The binder covered an exposed strand edge and a neighbouring, largely hydrophobic face of a CN hydrolase domain-containing protein from Thermoprotei. It was a 68-residue minibinder with one strand and two helices.

Target sequence: MEPGSSPSPVIDIGKAKIALSICFDIRFPELYRIYALSGAELIAIPSAWYRGPLKEETLSFLARSRAHENTIYIAIANQYSQDFTGRSMVIDPLGTIILDLGIGEKYVEYTIDVDYIYEVRKMLPVLELRKPHIYNKYMATKS

Starting binder: NDDDPPGVQTFLLKQPKTVFDEVMRAKRRFLARLKRIRKDHGNNEELLYEAEVAYIKEALTILGFKVN

Predicted structure:
């Protein structure tokens, strides 16, 4: 996403509503929340994430957190090369890594059940339990 | 996929050497298109939105989603 621009639209592809998030944007929980509130069911992330255990763990906990806190799927398509880690992943609405491709050039067909989002939300309705008027009041006066 | 039940989405998760670079090339074309739209038509919200939707659909296709 370009700085200072509107968030990208959520695209309904018939069987899922998908938002696109580029690499670095995973650090911005506000953006992912906007996509979730806009109806996104999966956030697809093309990425060139650097190798290294601390870098790879950072990608993992950020993606798992974004999925859990918004009860959405996340799919990371991570470039594999000399500098970049691979480890493309699918993460479910509870934050569980349900696919991790590891290293190497790989192509894997994978299937998600979008209805699982709504089953999770029946039991863990985090989006409904927010108090946005409180959050917005304090965030607006500090930004 | 057409054969998938409702609410089920199949896609090809791709880990090639170029997936991010391919998306970034698509993004560069999109940004150039926005510049042309603004030059020729100003901040026409409908044209800018249509350009962005087309870009996102292209990016999702690169990532392995079937996009109509």
């Amino acid at each position: 996403m370009e700085p200072g621009s509107s968030p990208s639209p959520v695209i309904d592809i018939g069987k899922a509503k998908i938002a696109l998030s580029i690499c670095f944007d995973i650090r911005f929980p506000e953006l992912y929340r906007i996509y979730a509130l806009s109806g996104a069911e999966l956030i697809a992330i093309p990425s060139a994430w650097y190798r290294g255990p601390l870098k790879e763990e950072t990608l993992s906990f950020l993606a798992r957190s974004r999925a859990h806190e918004n009860t959405i799927y996340i799919a990371i398509a991570n470039q594999y090369s000399q500098d970049f880690t691979g480890r493309s992943m699918v993460i479910d609405p509870l934050g569980t890594i349900i696919l991790d491709l590891g290293i190497g050039e790989k192509y894997v067909e994978y299937t998600i059940d979008v209805d699982y989002i709504y089953e999770v939300r029946k039991m863990l309705p985090v989006l409904e339990l927010r108090k946005p008027h409180i959050y917005n009041k304090y965030m607006a006066t500090k930004s | 996929n057409d054969d998938d039940p409702p609410g089920v989405q199949t896609f090809l998760l791709k880990q090639p050497k170029t997936v991010f670079d391919e998306v970034m090339r698509a993004k560069r074309r999109f940004l150039a298109r926005l510049k042309r739209i603004r030059k020729d038509h100003g901040n026409n919200e409908e044209l800018l939105y249509e350009a962005e939707v087309a870009y996102i659909k292209e990016a999702l296709t690169i990532l392995g989603f079937k996009v109509n």

The binder's strand paired with target residues K106 to I112 through backbone hydrogen bonds. Its first helix lay against the target's P46 and Q79, and its second helix and tail covered the target's P9, I11, I13, I18 and L20. All structures and all effects of sequence changes described here were inferred by computation, not measured. Each change, always in the binder, was made to the running best and compared with it.

The variant with F11->Y and K17->S was predicted to be a stronger binder than the starting design. On the binder's strand, F11 had rested against the target's A75 and V90. Tyrosine lay against target I13, Y110 and I112 instead and kept the backbone bond to Y110. In the following loop, serine traded lysine's packing against target E105 for a hydrogen bond to it. Either the shifted ring or the new polar contact may have helped, and both changes were carried forward.

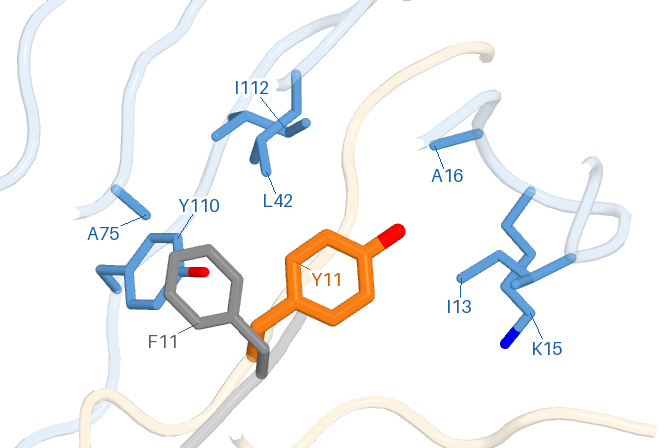
F11->Y, with the old side chain in gray, the new one in orange and target residues, including I13, A75, Y110 and I112, in blue. Dashes in these pictures mark polar contacts in a single prediction; the text follows the consensus of the predictions, so the two can differ.

Combining Y11->F with L13->P greatly reduced predicted binding, and the variant could not be placed reliably on the target. Binder L13 had nestled among target S88, M89, L99, L101 and Y110 while its backbone paired with V108. Proline lacks an amide hydrogen and fits poorly within a strand. It was the likelier cause, since the starting design had accommodated F11. Neither change was kept.

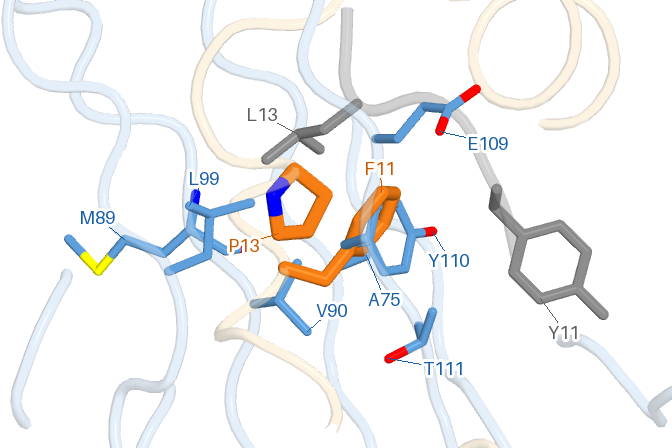
L13->P and Y11->F, with the variant laid onto the earlier pose beside target M89, V90, L99 and Y110.

With L34->D, the predicted affinity stayed about where it was. This position in the binder's first helix made no lasting contact with the target as either leucine or aspartate, which probably explains why a new charge mattered so little. Leucine remained.

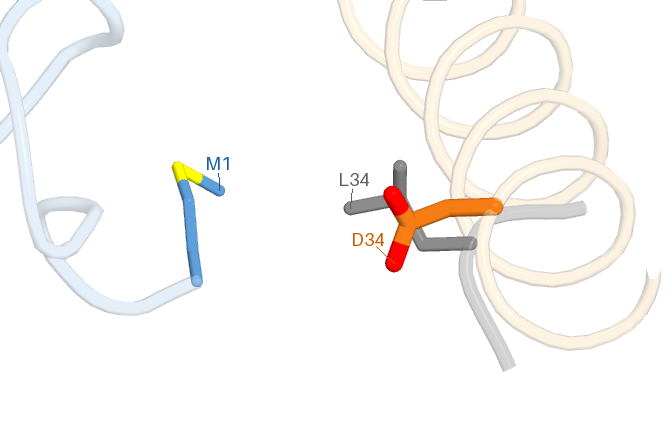
L34->D, shown with target M1.

With Q15->K and L60->Q, predicted engagement with the target faded sharply, leaving no trustworthy bound structure. Q15, at the end of the binder's strand, had hydrogen-bonded to the target's S88 side chain and to the backbone of R87, S88, G102 and G104. A glutamine side chain both donates and accepts hydrogen bonds, whereas lysine's only donates and brings a charge that is costly to bury. L60, in the second helix, had touched target I11 and I18, poor partners for a polar amide. Either loss could have been decisive, and both changes were dropped.

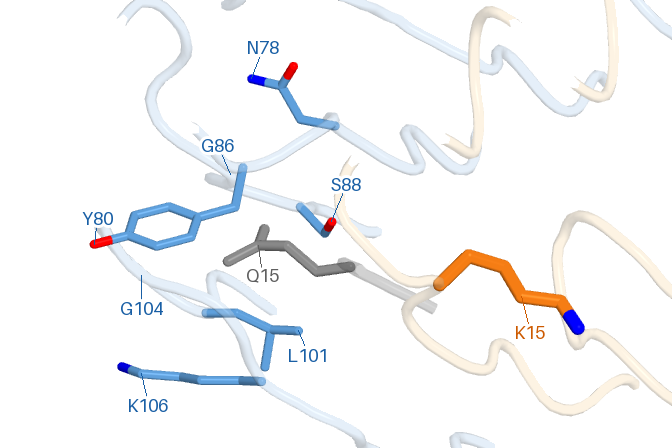
Q15->K among target N78, Y80, G86, S88, L101 and G104.

The model suggested that Q9->L with K66->P left affinity higher than before. Leucine, early in the binder's strand, preserved glutamine's contact with target K15 and its backbone bond to I112. In the tail, K66 had only grazed target I13, whereas proline settled against it and may have stiffened the loop. Binder G7 also gained a backbone bond to target D115, although Y11 lost its packing against I13 and Y110. The benefit could not be assigned to one change, and both entered the running best.

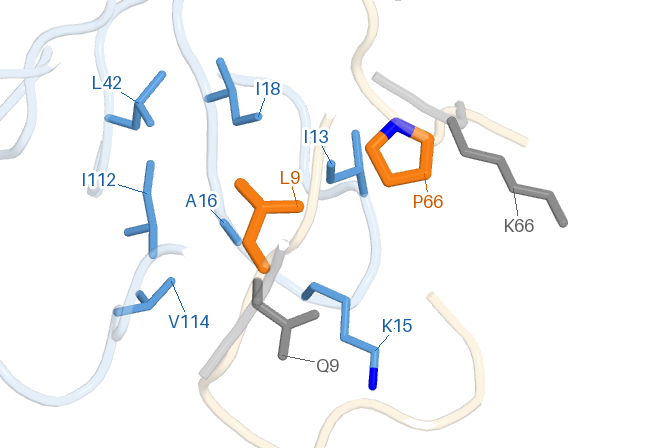
Q9->L and K66->P near target I13, K15, A16, I18 and I112.

The P6->K variant was predicted to bind much like the running best. In the binder's opening loop, proline had only brushed target D115, and lysine merely brushed K15 and D115. No salt bridge formed, so the charge apparently had little to offer. The change was set aside.

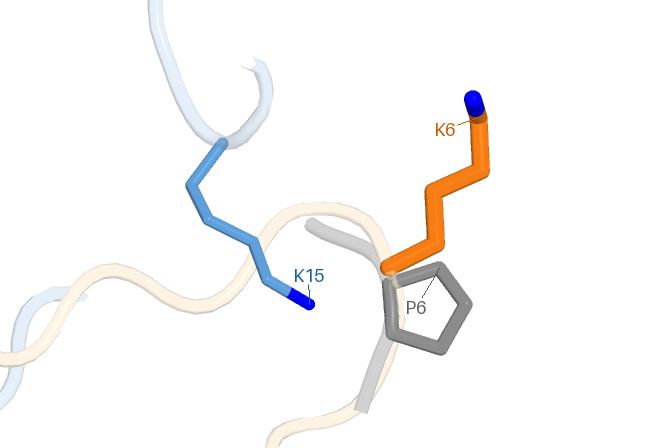
P6->K beside target K15.

What L13->Y did to predicted binding was reduce it. Leucine had fitted against target A77, S88 and L101. Tyrosine reached farther, touching A75, I76, M89, V90 and L99 and hydrogen-bonding to the backbone of I76 and M89. Meanwhile the backbone bonds from binder G7 to target D115 and from binder P16 to target Y80 disappeared. The larger ring may have displaced the strand, so that extra local contacts came at the expense of those at either end. Leucine was retained.

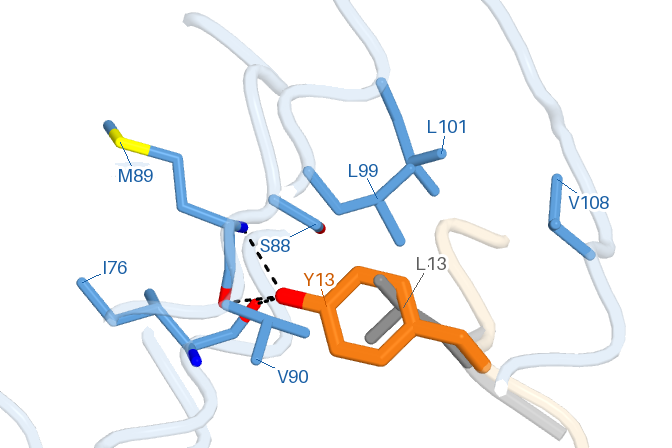
L13->Y among target I76, S88, M89, V90, L99 and L101.

With L9->D and Y55->V, predicted affinity fell steeply. Aspartate kept the contact with target K15 and the backbone bond to I112, but it is a poor strand former and put a charge near hydrophobic residues. In the second helix, Y55 had covered target L20, which the shorter valine no longer reached. Binder V53 also lost touch with target I11. A less stable strand, a thinner hydrophobic cover or both could account for the result. Neither change survived.

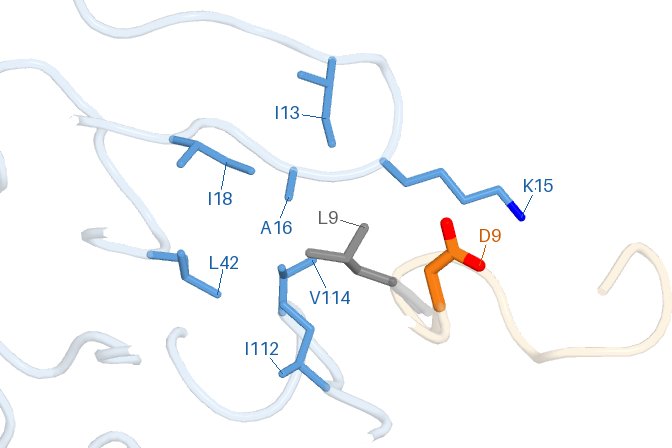
L9->D near target I13, K15, A16, I18, I112 and V114.

With P16->S, predicted engagement with the target intensified. Just past the binder's strand, serine made the same contacts as proline, pairing its backbone with target Y80 and leaning on Y107. Binder S17 even lost a hydrogen bond to target E105, so the contacts did not explain the gain. A less constrained loop may have settled more comfortably. Serine joined the running best.

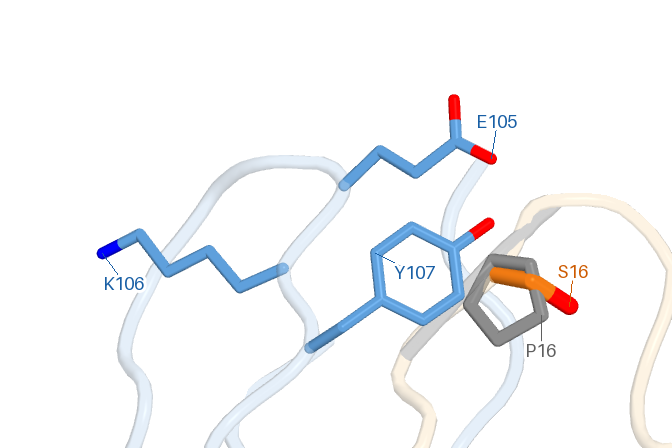
P16->S beside target E105, K106 and Y107.

The model suggested that G7->R with K27->F left affinity essentially unchanged. Glycine, in the opening loop, had bonded to target V114 and D115 through its backbone alone. Arginine added salt bridges to target E41 and D115 and a hydrogen bond to the backbone of K15. In the first helix, lysine had skimmed target I22, and phenylalanine made no steady contact. Exposed salt bridges often gain little because they compete with water, though the two changes might also have offset each other. Neither was adopted.

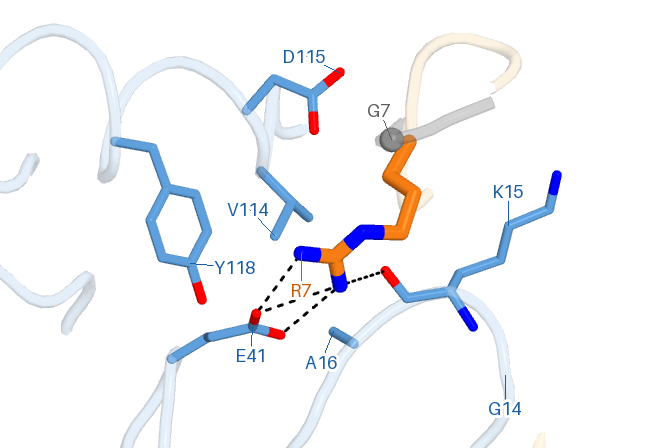
G7->R near target K15, E41, V114 and D115.

The P6->A variant was no different from the running best in predicted binding. Proline had lightly touched target D115, and alanine stayed just as loosely near E41, V114 and D115. The neighbouring binder G7 lost its backbone bond to D115 at no evident cost. As with lysine, position 6 seemed too peripheral to matter, and proline stayed.

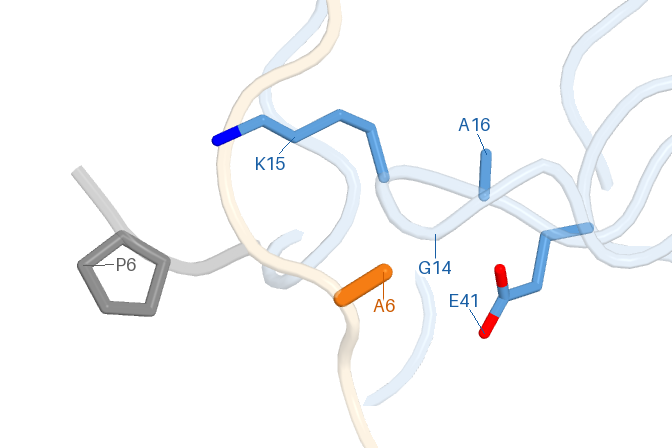
P6->A, with the old binder laid onto the new pose near target G14, K15, A16 and E41.

Together, L13->M and M24->A did essentially nothing to predicted binding. Methionine kept leucine's contacts with target S88 and L101 and the backbone bond to V108, exchanging A77 for M89, V90 and L99. A flexible hydrophobic chain could probably adapt to this pocket more easily than tyrosine's rigid ring. In the first helix, alanine gave up only a faint contact with target I22, which binder F20 also ceased to touch. The running best was unchanged.

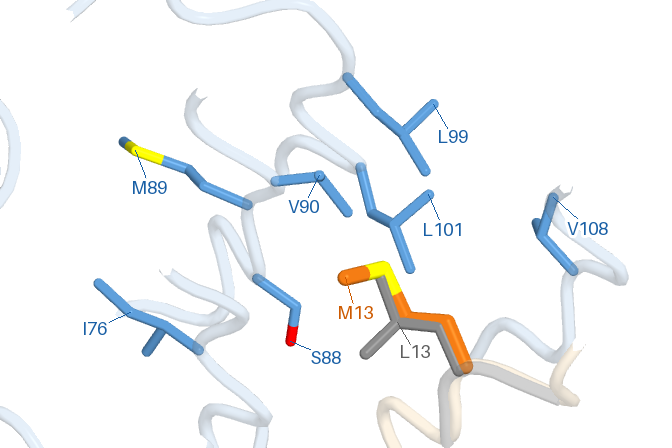
L13->M among target I76, S88, M89, V90, L99 and L101.

With E52->F, predicted affinity held roughly level. Glutamate, in the second helix, had hydrogen-bonded to target S8 and lain against S8 and P9. Phenylalanine gave up the bond but spread across target M1, P7, S8 and P9. The added packing may simply have balanced the lost bond, or this probably mobile end of the target may have offered little grip. Glutamate was kept.

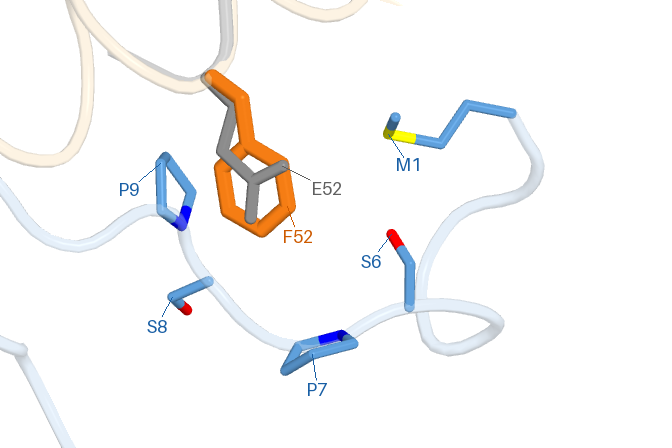
E52->F beside target M1, S6, P7, S8 and P9.

With K14->R, predicted engagement remained steady. Both residues lay against target Y107 from the binder's strand, and both have a long, positively charged side chain suited to an aromatic face. A new bond from the backbone of binder D4 to target K15 brought no evident benefit. The change was not carried forward.

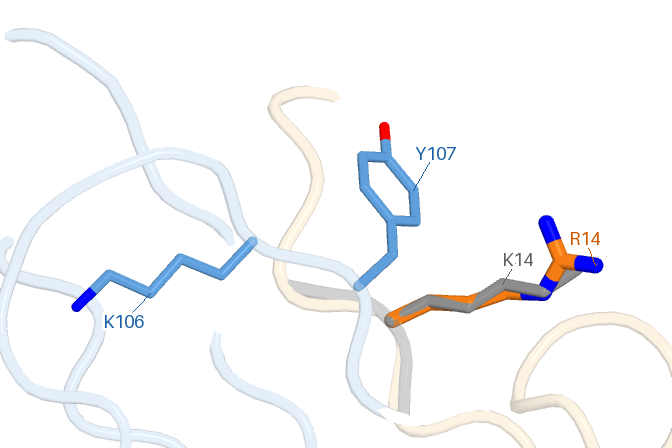
K14->R beside target K106 and Y107.

The model suggested that restoring two starting residues, through Y11->F and S16->P, left affinity lower than before. Tyrosine had touched target I112, and phenylalanine kept that contact while returning to A75 and V90. Proline matched serine's contacts with target Y80 and Y107. Because serine alone had earlier improved on proline, its removal could explain the decline, and the separate worth of tyrosine remained unsettled. Y11 and S16 stayed.

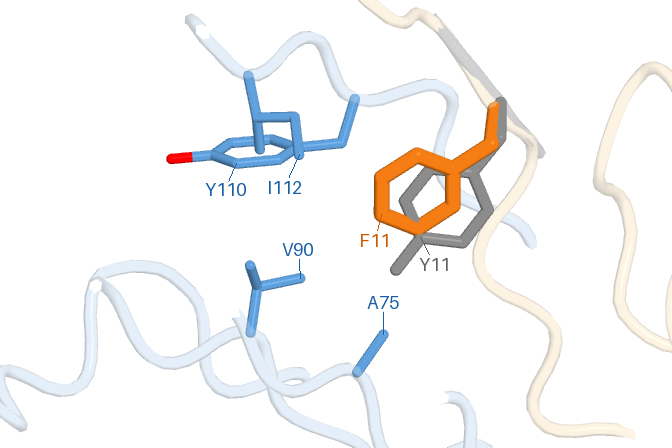
Y11->F near target A75, V90, Y110 and I112.

The variant with Q15->W and I56->F was predicted to be a far weaker binder than the running best. Tryptophan touched more of the target and bonded to the backbone of N78, but lost glutamine's side-chain bonds to R87, S88, G102 and G104. In the second helix, phenylalanine met the same target residues as isoleucine, P9, I11 and L20. The lost polar network was the more apparent cause, although crowding at position 56 could not be excluded. Both changes were rejected.

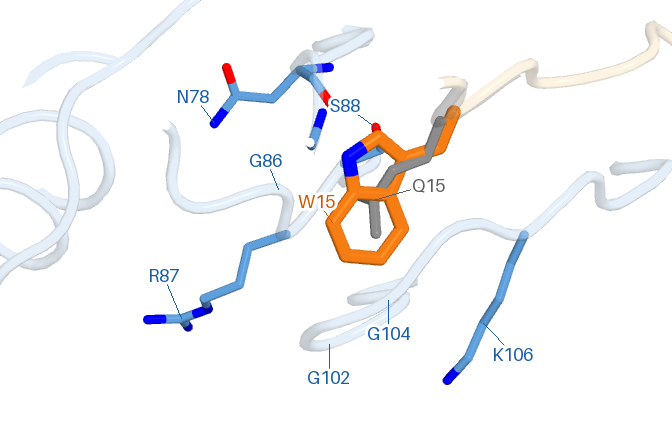
Q15->W among target N78, Y80, G86, R87, S88, G102 and G104.

The best design overall carried Q9->L, F11->Y, P16->S, K17->S and K66->P. It was predicted to bind far better than the starting design, with a confidently modelled interface.

Final binder: NDDDPPGVLTYLLKQSSTVFDEVMRAKRRFLARLKRIRKDHGNNEELLYEAEVAYIKEALTILGFPVN

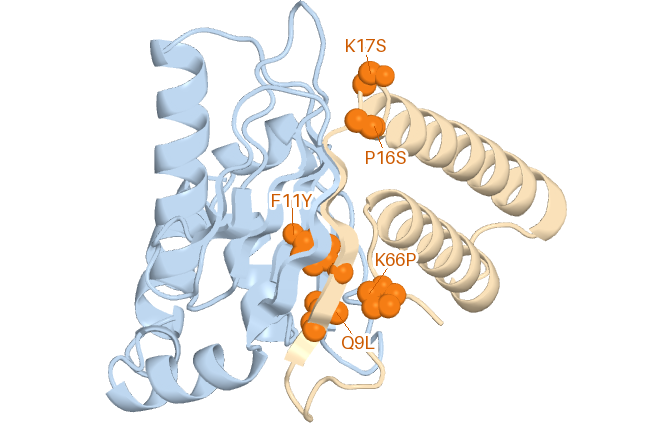
The whole final complex, with the target in pale blue, the binder in pale orange and side chains that differ from the start as orange spheres.

The predictions favored a binder whose strand, at positions 9 to 15, paired without interruption along the target's K106 to I112. Position 13 suited leucine or methionine, while tyrosine fared worse and a variant with proline far worse. Position 15 appeared to need glutamine to satisfy the target backbone around S88 and G104, although both replacements came with a second change. Serine was preferred to proline at 16. L9, Y11, S17 and P66 were favored in pairs, without individual credit.

Beyond the strand, the modelled interface relied on binder residues 19 to 21 bonding to target Q79, and on hydrophobic side chains at 20, 55, 56, 60 and 65 covering the adjoining nonpolar face. Variants that shortened residue 55, enlarged 56, made 60 polar or put aspartate at 9 all fared much worse, each as part of a double change. Substitutions at 6, 7, 14, 24, 27, 34 and 52 made little predicted difference. The predictions rewarded neither bulk nor extra contacts for their own sake, and favored keeping the strand pairing, the glutamine's hydrogen bonds and the hydrophobic cover intact.